# Substitutions in an antibody Fv against a Flavobacteriales PDZ domain-containing protein

Target sequence: MNNELPQFKVTLGIMPNYADTKDGMLIDGVSENRPAALAGIRAGDVLTRIGSCEVTEIYSYMNCLSKVNPGDELPITVLRDGEELTVNVKF

Starting Fv: VH: QVQLQESGPGLVKPSETLSLTCSISGVLVDDLYHSWIRQSPGKGLEWIGYIWDRTKTNYNPSLKSRLTISVDTSKNQFSLKITSVTAADTAVYYCASSSNELHPLLHYWGQGTPVTVSS VL: EIVLTQSPATLSVSPGGRASLSCRASQSKISFLSWYQQKPGQAPRLVIYGVSHLATDISPRFSGSRSGTDFNLTISRMQSGDFAVYFCQQQSVRSSTFGQGTKLEIK

Co-folded model of the target and the binder:
């Protein structure tokens, strides 16, 4: 049976950038009071890791996010101004 | 079942503002990407833009200076305005929405509404 | 701006045959390409997203693929409902574009 578009159990509340640079996924926007914003993630950050899952662009981001369950607390790594930052995110 | 329906004037005079509304049922407008697309015999399908999280927009650069896309959560609607219209804006206008908040895929579509720009 | 060039403009295929439609991108930085089917008087319908993933309720006779900047939609065992106009669409940094379309008609 054909699959529907991906359904995810959680979201970060971000607007992904879809450029395929292989260097991580740029975050174009963040929604208030959602997991990313509450953890201090901002527009302009480049998402590189969710827990142990590497994020290089939109497809890997979707794959990583599909493994997360409601209530999980995971470290998320971003690049900000050339520096790695790791924050804990409650989903 | 999710349904989208375009509404608005089918005839708009040159230099005036084209204004359309998309009514959504079966899902809340709040957490999805909401897009406008138009189609004309001369230009095929043309992406106009989308809105996410009530205020975050991306617009087609060739139209950006004349566009506004907005959301009315109380009515579960989103809208399109194009100012200073010309004959080049004559098209069938579609609204579309994603099925999730991860990607602005054009999953749900309205039936389309023809708009003619003419005196 | 990323330009998507579809070819051929019109493709004639016998029922039961196999169609291959091309979409060529002007740049290699495309991370997300989708295909839509449109029948006369109807809105487009999503058939393939993310290059190769089937949309909801779409037959596995449809498949998508990529080689560099060339993207293909293949339809095997053509049925009457498959004759339509097909468009490719890309998402880029802050914009999206469509190809001009390929009309798939009965031979």
């Amino acid at each position: 049976m054909n699959n529907e578009l991906p359904q995810f159990k959680v979201t970060l509340g971000i607007m992904p950038n879809y450029a395929d640079t292989k260097d991580g996924m740029l975050i174009d926007g963040v929604s208030e009071n959602r997991p990313a914003a509450l953890a201090g993630i901002r527009a302009g950050d480049v998402l590189t890791r969710i827990g142990s899952c590497e994020v290089t662009e939109i497809y890997s981001y979707m794959n990583c996010l599909s493994k997360v369950n409601p209530g999980d607390e995971l470290p998320i790594t971003v690049l900000r101004d050339g520096e790695e930052l790791t924050v804990n995110v409650k989903f | 079942q999710v349904q989208l329906q375009e509404s608005g004037p089918g005839l708009v005079k040159p230099s005036e503002t084209l204004s359309l509304t998309c009514s959504i049922s079966g899902v809340l407008v709040d957490d999805l990407y909401h897009s406008w697309i138009r189609q004309s015999p001369g230009k095929g399908l043309e992406w106009i833009g989308y809105i996410w999280d009530r205020t975050k927009t991306n617009y087609n650069p060739s139209l950006k200076s004349r566009l506004t896309i907005s959301v009315d959560t109380s009515k579960n609607q989103f809208s399109l305005k194009i100012t200073s219209v010309t004959a080049a804006d004559t098209a069938v206008y579609y609204c579309a929405s994603s099925s999730n908040e991860l990607h602005p895929l054009l999953h749900y579509w309205g039936q389309g509404t023809p708009v003619t720009v003419s005196s | 701006e990323i330009v998507l060039t579809q070819s051929p403009a019109t493709l004639s295929v016998s029922p039961g045959g196999r169609a291959s439609l091309s979409c060529r991108a002007s740049q290699s930085k495309i991370s997300f390409l989708s295909w839509y089917q449109q029948k006369p008087g109807q809105a487009p319908r999503l058939v393939i997203y993310g290059v190769s993933h089937l949309a909801t309720d779409i037959s596995p006779r449809f498949s998508g693929s990529r080689s560099g900047t060339d993207f293909n939609l293949t339809i095997s065992r053509m049925q009457s409902g498959d004759f339509a106009v097909y468009f490719c669409q890309q998402q880029s940094v802050r914009s999206s574009t469509f190809g001009q379309g390929t009309k798939l008609e009965i031979k």

Binder residues are marked HC (heavy chain) or LC (light chain), numbered sequentially along each chain. Unmarked residues belong to the target.

At the start, CDR-H2 lay against G13, I14, M15 and G29 to S31. CDR-H3 reached L5, F8, T11, Y18, R34 and helical L65, while the light chain met E4 to P6, Y18, D20 and helical Y59.

All structures and binding outcomes here were computed, not measured. Each variant was built on and compared with the reference, meaning the best design so far.

## HC D31E + HC Y33G

For this variant, the predicted strength of binding persisted. Neither acid at HC 31 held a steady contact, and glycine removed a CDR-H1 ring that had only grazed I14, M15, P16 and Y18. Both positions seemed peripheral in this pose, and the reference stayed.

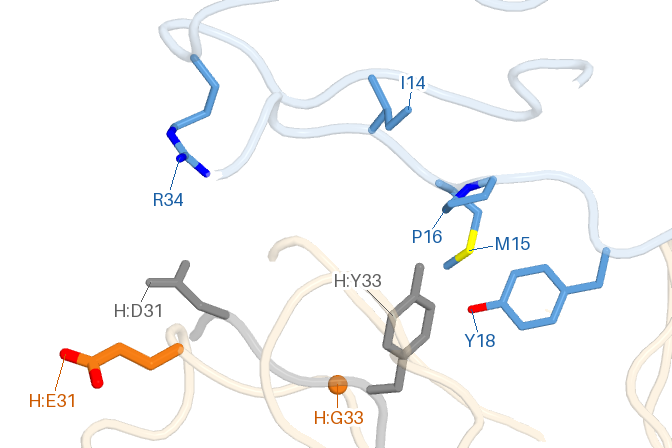
HC D31E + HC Y33G near I14, M15, P16, Y18 and R34, with old side chains gray, new ones orange and target residues blue. Here and below, any dashes link polar atoms that lie close in one sampled model; the discussion ignores those that don't recur across predictions.

## HC D53E

Due to HC D53E, the modelled interaction was undermined. The CDR-H2 aspartate had hydrogen-bonded to S31. Glutamate still touched S31 but traded that bond for a salt bridge with R34. An exposed ion pair, competing with water, may have been poor compensation. Aspartate stayed.

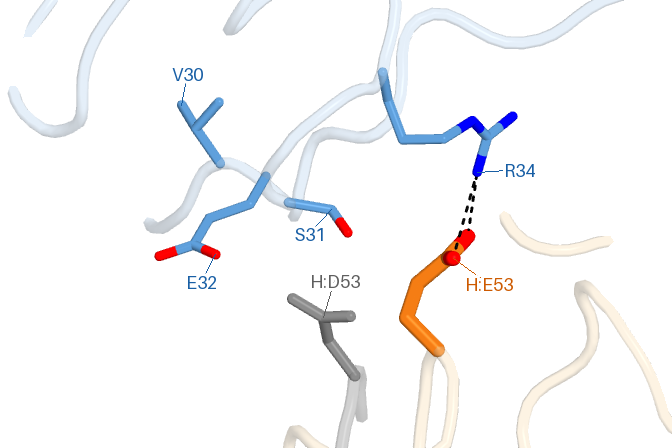
HC D53E beside V30, S31, E32 and R34.

## HC S99D + HC H107A + LC H53N

In complex with the target, this variant was predicted to be affinity-neutral. In CDR-H3, HC D99 lost serine's faint touch on L5, and HC A107 barely reached that leucine, where histidine had packed. LC N53 newly brushed Y59. These contacts with L5 looked dispensable, and nothing was carried forward.

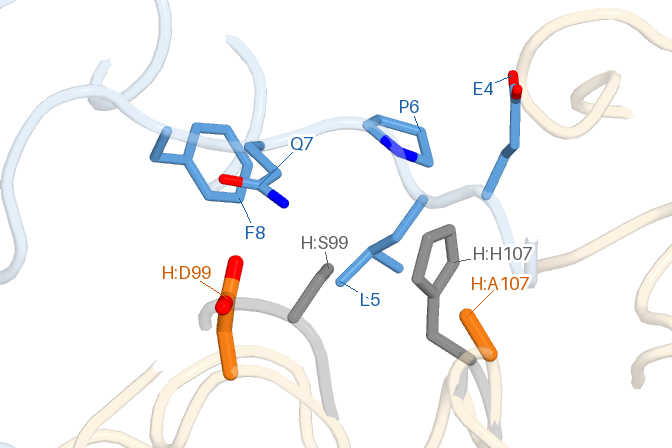
HC S99D + HC H107A near E4 to F8, with the old binder laid onto the new pose.

## HC E101D

With HC E101D, computed binding strength held steady. The shorter CDR-H3 acid kept its packing on T11 and its salt bridge with R34, but lost the hydrogen bond to T11. Either length apparently served in this pose, so the reference stood.

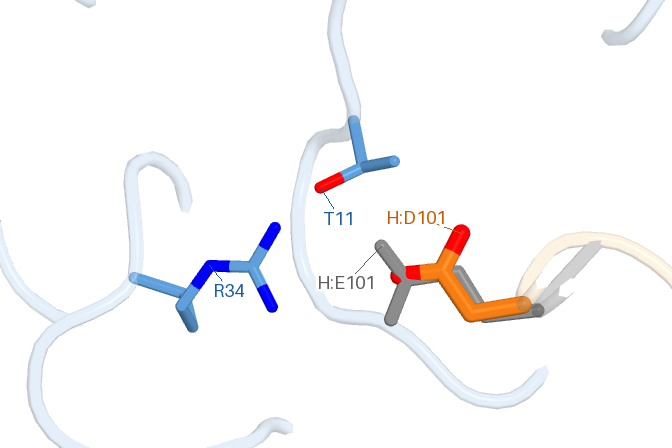
HC E101D with T11 and R34.

## HC E101D + LC S92D

This pair left the predicted interaction undisturbed. Here HC D101 retained the T11 hydrogen bond along with the R34 salt bridge, so that bond's presence seemed to matter little. LC D92 in CDR-L3 only skimmed Y18, as serine had. Neither substitution was kept.

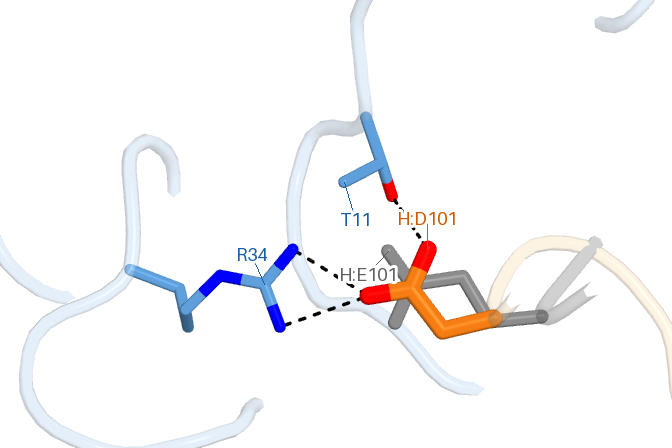
HC E101D, from the pair with LC S92D, beside T11 and R34.

## HC D53S + LC V93K + LC R94K

Together these were modelled as an affinity-reducing change and were dropped. HC S53 preserved the S31 hydrogen bond without the charge. LC K93 brushed only N17, where valine had also grazed A19 and D28, and LC K94 lost arginine's faint D28 contact. Elsewhere, HC L102 left L65 and the LC S31 backbone lost its bond to Y59. No single substitution could be blamed.

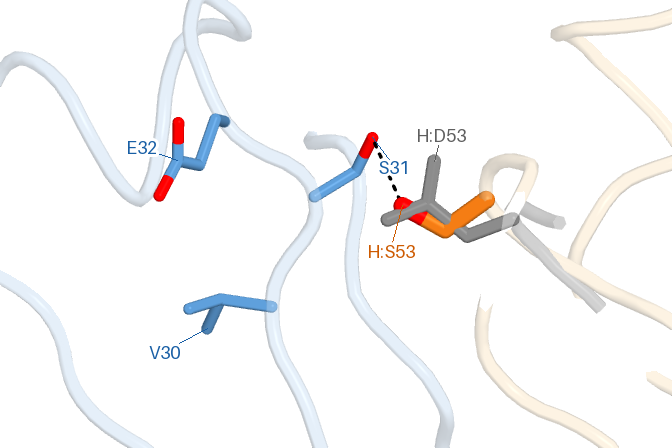
HC D53S next to V30, S31 and E32.

## HC L102I

For HC L102I, the expected strength of binding was about the same. Leucine had packed on F8 and L65, whereas isoleucine reached only F8. Moving the branch without adding bulk apparently offered this hydrophobic patch nothing extra, and leucine stayed.

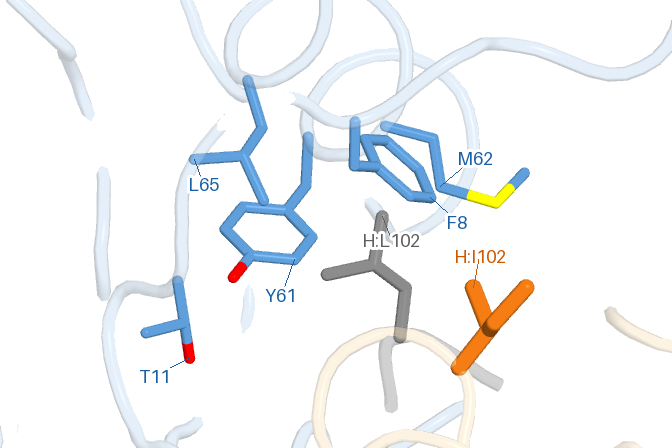
HC L102I among F8, T11, Y61, M62 and L65.

## HC S99L + LC Q91M

These substitutions did little to the modelled interaction. HC L99 found no steady partner, losing serine's slight contact with L5. LC M91 packed on Y18, which glutamine had barely reached. Methionine generally suits aromatic rings, but the pair earned no place in the reference.

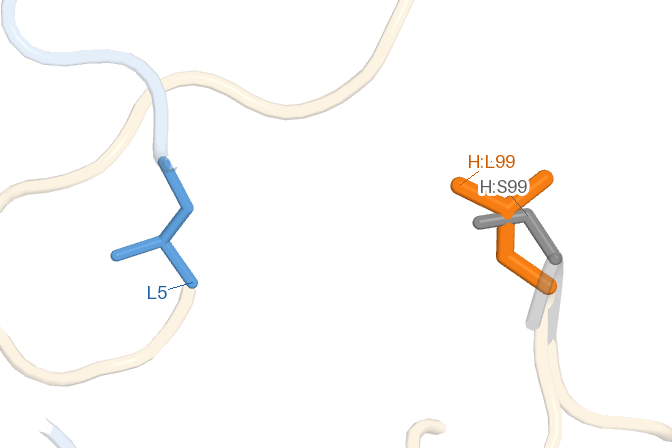
HC S99L near L5.

## HC W52F

HC W52F was predicted to reduce affinity sharply. The CDR-H2 tryptophan had covered G13, I14, M15 and S31, and with phenylalanine no reliable complex emerged. The broad indole was probably needed to span this stretch, where glycine leaves the backbone exposed. Tryptophan stayed.

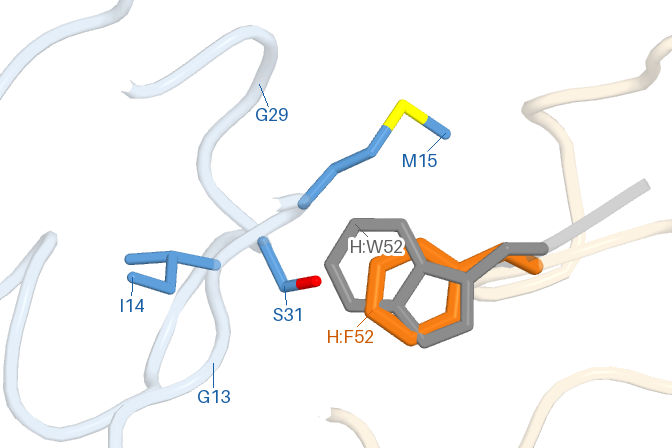
HC W52F with G13, I14, M15, G29 and S31.

## HC E101G + LC F32D

For this variant, the predicted strength of binding shrank. HC G101 gave up both T11 and R34. In CDR-L1, LC D32 still packed on Y59 and added a hydrogen bond to it, but replaced an aromatic partner with a charge. Either loss could have been responsible, and both substitutions were discarded.

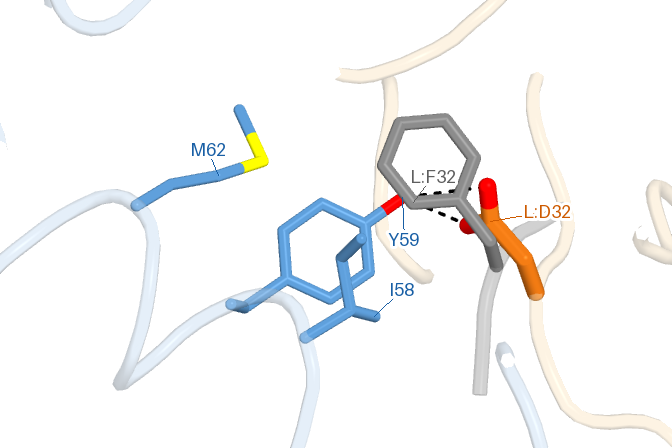
LC F32D against I58, Y59 and M62.

## LC G50L

With LC G50L, the computed interaction was essentially unchanged. Glycine in CDR-L2 had hardly touched Y59. Leucine packed on Y59 and M62 and hydrogen-bonded to Y59 through its backbone, but LC F32 lost its own Y59 packing. One contact may simply have replaced another, and the reference stood.

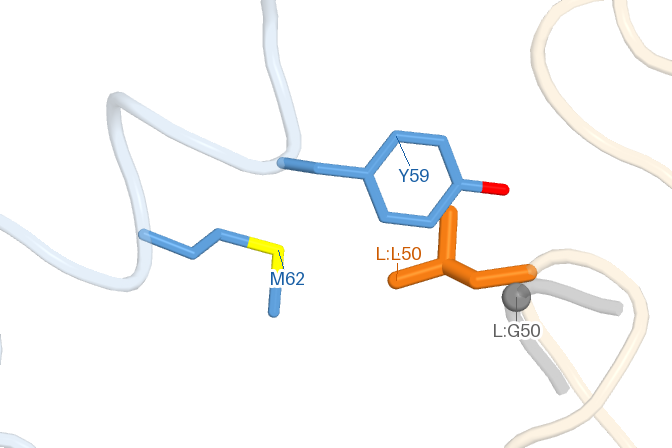
LC G50L beside Y59 and M62.

## HC Y33V + HC L105M + LC Y49F

This combination was predicted to enhance affinity and became the reference. HC V33 only grazed M15, HC M105 lost leucine's packing on L5, and framework residue LC F49 merely brushed P6 and M62, where tyrosine had packed on L5 and P6.

Those local losses did not explain the gain, but the pose also shifted. HC W52 moved from G13 and I14 toward G29 and V30, HC D53 lost its S31 bond, and HC E101 bonded to the L12 backbone. The new seating plausibly helped, though no substitution could be credited alone.

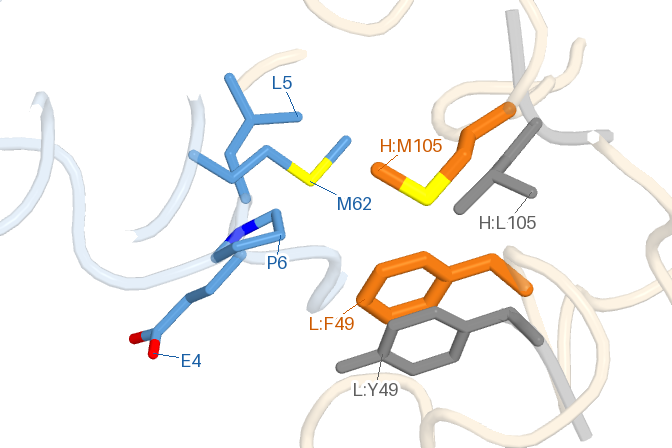
LC Y49F + HC L105M near E4, L5, P6 and M62.

## HC L102F

For HC L102F, the modelled strength of binding grew. Leucine had by then been resting on L5 and F8. As the pose shifted again, phenylalanine packed on F8, P16, I58, Y61, M62 and L65. The larger ring likely filled a hydrophobic pocket against the helix that the aliphatic side chains had only partly occupied. It was carried forward.

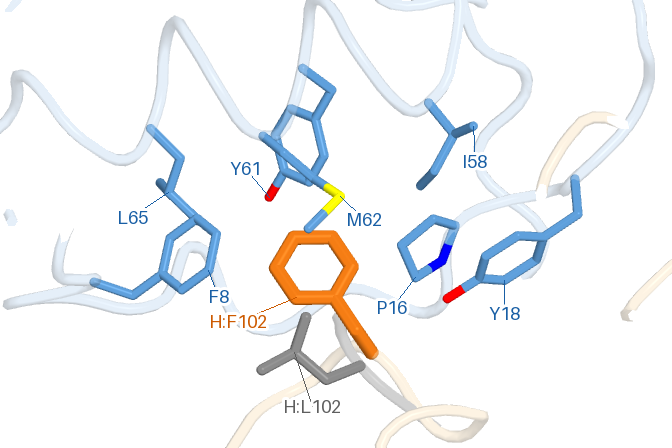
HC L102F among F8, P16, Y18, I58, Y61, M62 and L65.

## HC P104L + HC M105F

Due to this pair, the predicted interaction was badly undermined. HC L104 packed on Y18 as proline had, and HC F105 packed on L5, where methionine had just brushed M62. However, LC F49, LC Q91 and LC V93 lost their packing on M62, Y18 and A19, respectively. Losing proline's rigidity or adding bulk may have unsettled CDR-H3 and the neighbouring light chain. Neither was kept.

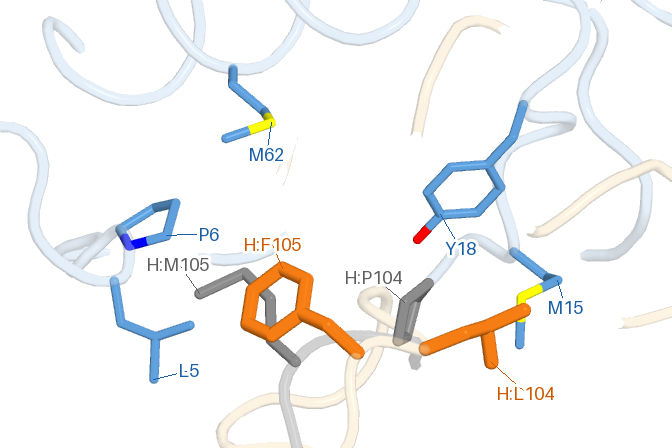
HC P104L + HC M105F with L5, P6, M15, Y18 and M62.

## HC E101D in the shifted pose

This time HC E101D was computed to be affinity-enhancing, and it joined the reference. Glutamate already packed on T11 and hydrogen-bonded to Y61 and the backbone of L12, G13 and I14. Aspartate kept all of that, adding Y61 packing and bonds from its own backbone to Y18 and the I14 backbone.

In PDZ domains, such a loop typically cradles a peptide's terminal carboxylate. The shorter acid probably drew the CDR-H3 main chain closer, an advantage unavailable in the earlier pose, where it faced R34.

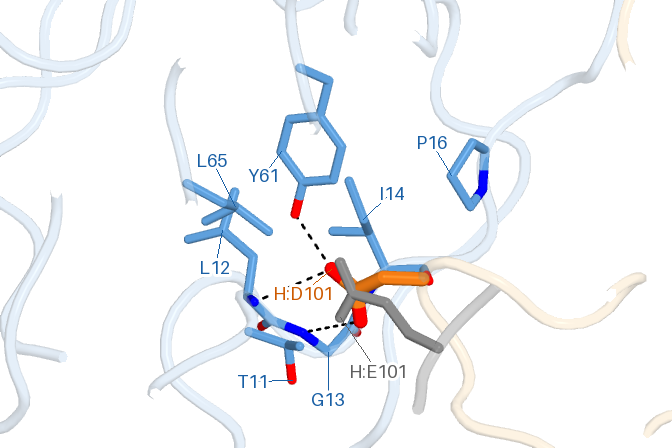
HC E101D with T11 to I14, P16, Y61 and L65.

## LC F49Y + LC H53N

For this variant, predicted binding strengthened, and both substitutions were kept. The restored LC Y49 packed on Q7 and F8 as well as phenylalanine's partner M62. LC N53 drew back from histidine's packing on M62, while HC M105 gained Q7. Better coverage of the N-terminal loop was a plausible cause, although the two effects were not separated.

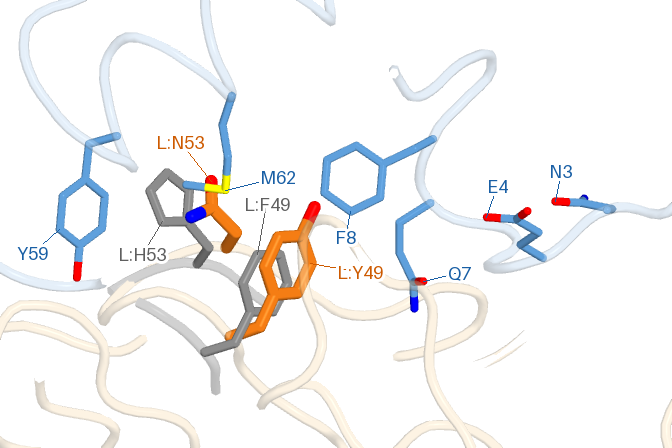
LC F49Y + LC H53N near N3, E4, Q7, F8, Y59 and M62.

## HC D31F + HC D53E + HC D101P

These substitutions severely weakened the modelled interaction, leaving no credible pose, and were rejected. HC D31 had lacked a steady contact, and HC D53E kept a negative charge at a position close to E32. Proline at HC 101 removed both the carboxylate and the backbone NH from a hydrogen-bond network, making it the likeliest culprit, though it was not tested alone.

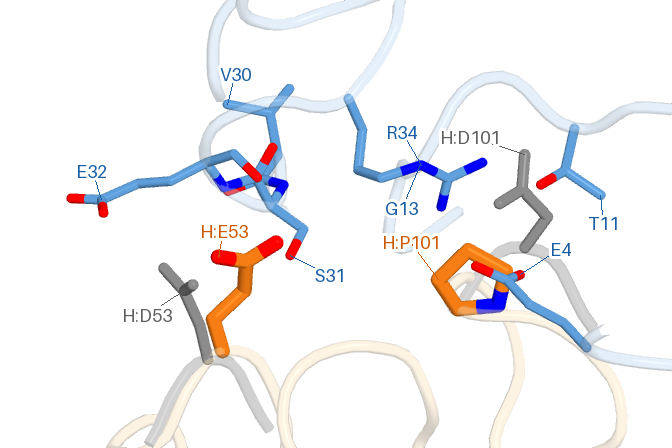
HC D101P + HC D53E laid onto the earlier design's pose, near E4, T11, G13, V30, S31, E32 and R34.

## HC N100V + LC T56H

This pair was predicted to raise affinity and was adopted. HC V100 packed on I14 and M15, where asparagine had met G13 and M15, and HC D101 gained packing on G13 and I14. HC V33 lost its M15 packing, while LC H56 kept threonine's partners, P6 and Q7. A β-branched hydrophobe may have suited the target strand, but valine's share was not isolated.

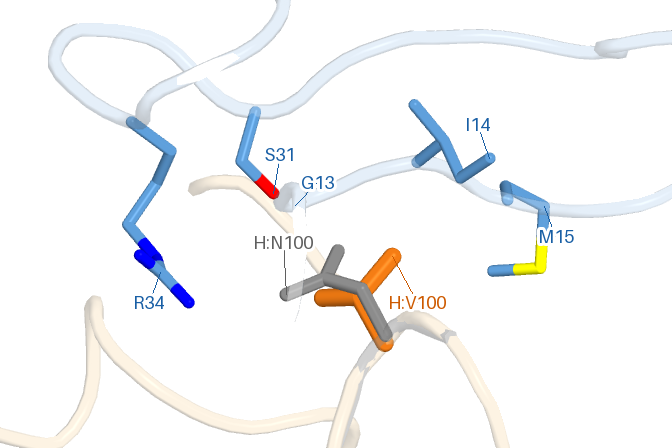
HC N100V with G13, I14, M15, S31 and R34.

## The resulting design

That last variant was the best overall, with a confidently modelled interface and far better predicted binding than the start. It carried HC Y33V + HC N100V + HC E101D + HC L102F + HC L105M + LC H53N + LC T56H.

Final Fv: VH: QVQLQESGPGLVKPSETLSLTCSISGVLVDDLVHSWIRQSPGKGLEWIGYIWDRTKTNYNPSLKSRLTISVDTSKNQFSLKITSVTAADTAVYYCASSSVDFHPMLHYWGQGTPVTVSS VL: EIVLTQSPATLSVSPGGRASLSCRASQSKISFLSWYQQKPGQAPRLVIYGVSNLAHDISPRFSGSRSGTDFNLTISRMQSGDFAVYFCQQQSVRSSTFGQGTKLEIK

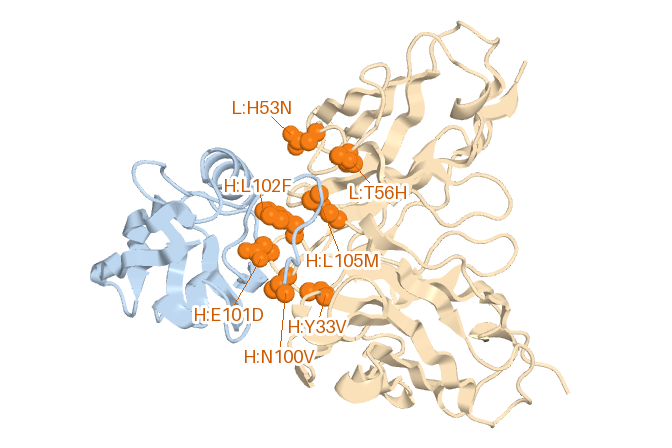
The final complex, with the target pale blue, the binder pale orange and side chains that differ from the start as orange spheres.

## What this target wants from a binder

The predictions favored a CDR-H3 core with a short acid at HC 101, bonding to Y61 and the L12 to I14 backbone, and an aromatic ring at HC 102 among F8, I58, Y61, M62 and L65. Both gains were isolated by single substitutions, and aspartate's appeared only after the pose had moved. Tryptophan at HC 52, finally covering M15, G29 and V30, was also favored.

Support was less direct for a small hydrophobe at HC 100 against I14 and M15, proline at HC 104 on Y18, and methionine at HC 105 along the N-terminal loop. The same went for aromatics at LC 32, on Y18 and the helix, and at LC 49, on Q7, F8 and M62.

The predictions argued against shrinking HC W52 or lengthening HC D53, and against combinations that removed the HC 101 acid or put bulkier residues at both HC 104 and HC 105. Extra contacts at the rim, as at LC 50 or LC 91, brought no computed benefit in the starting pose.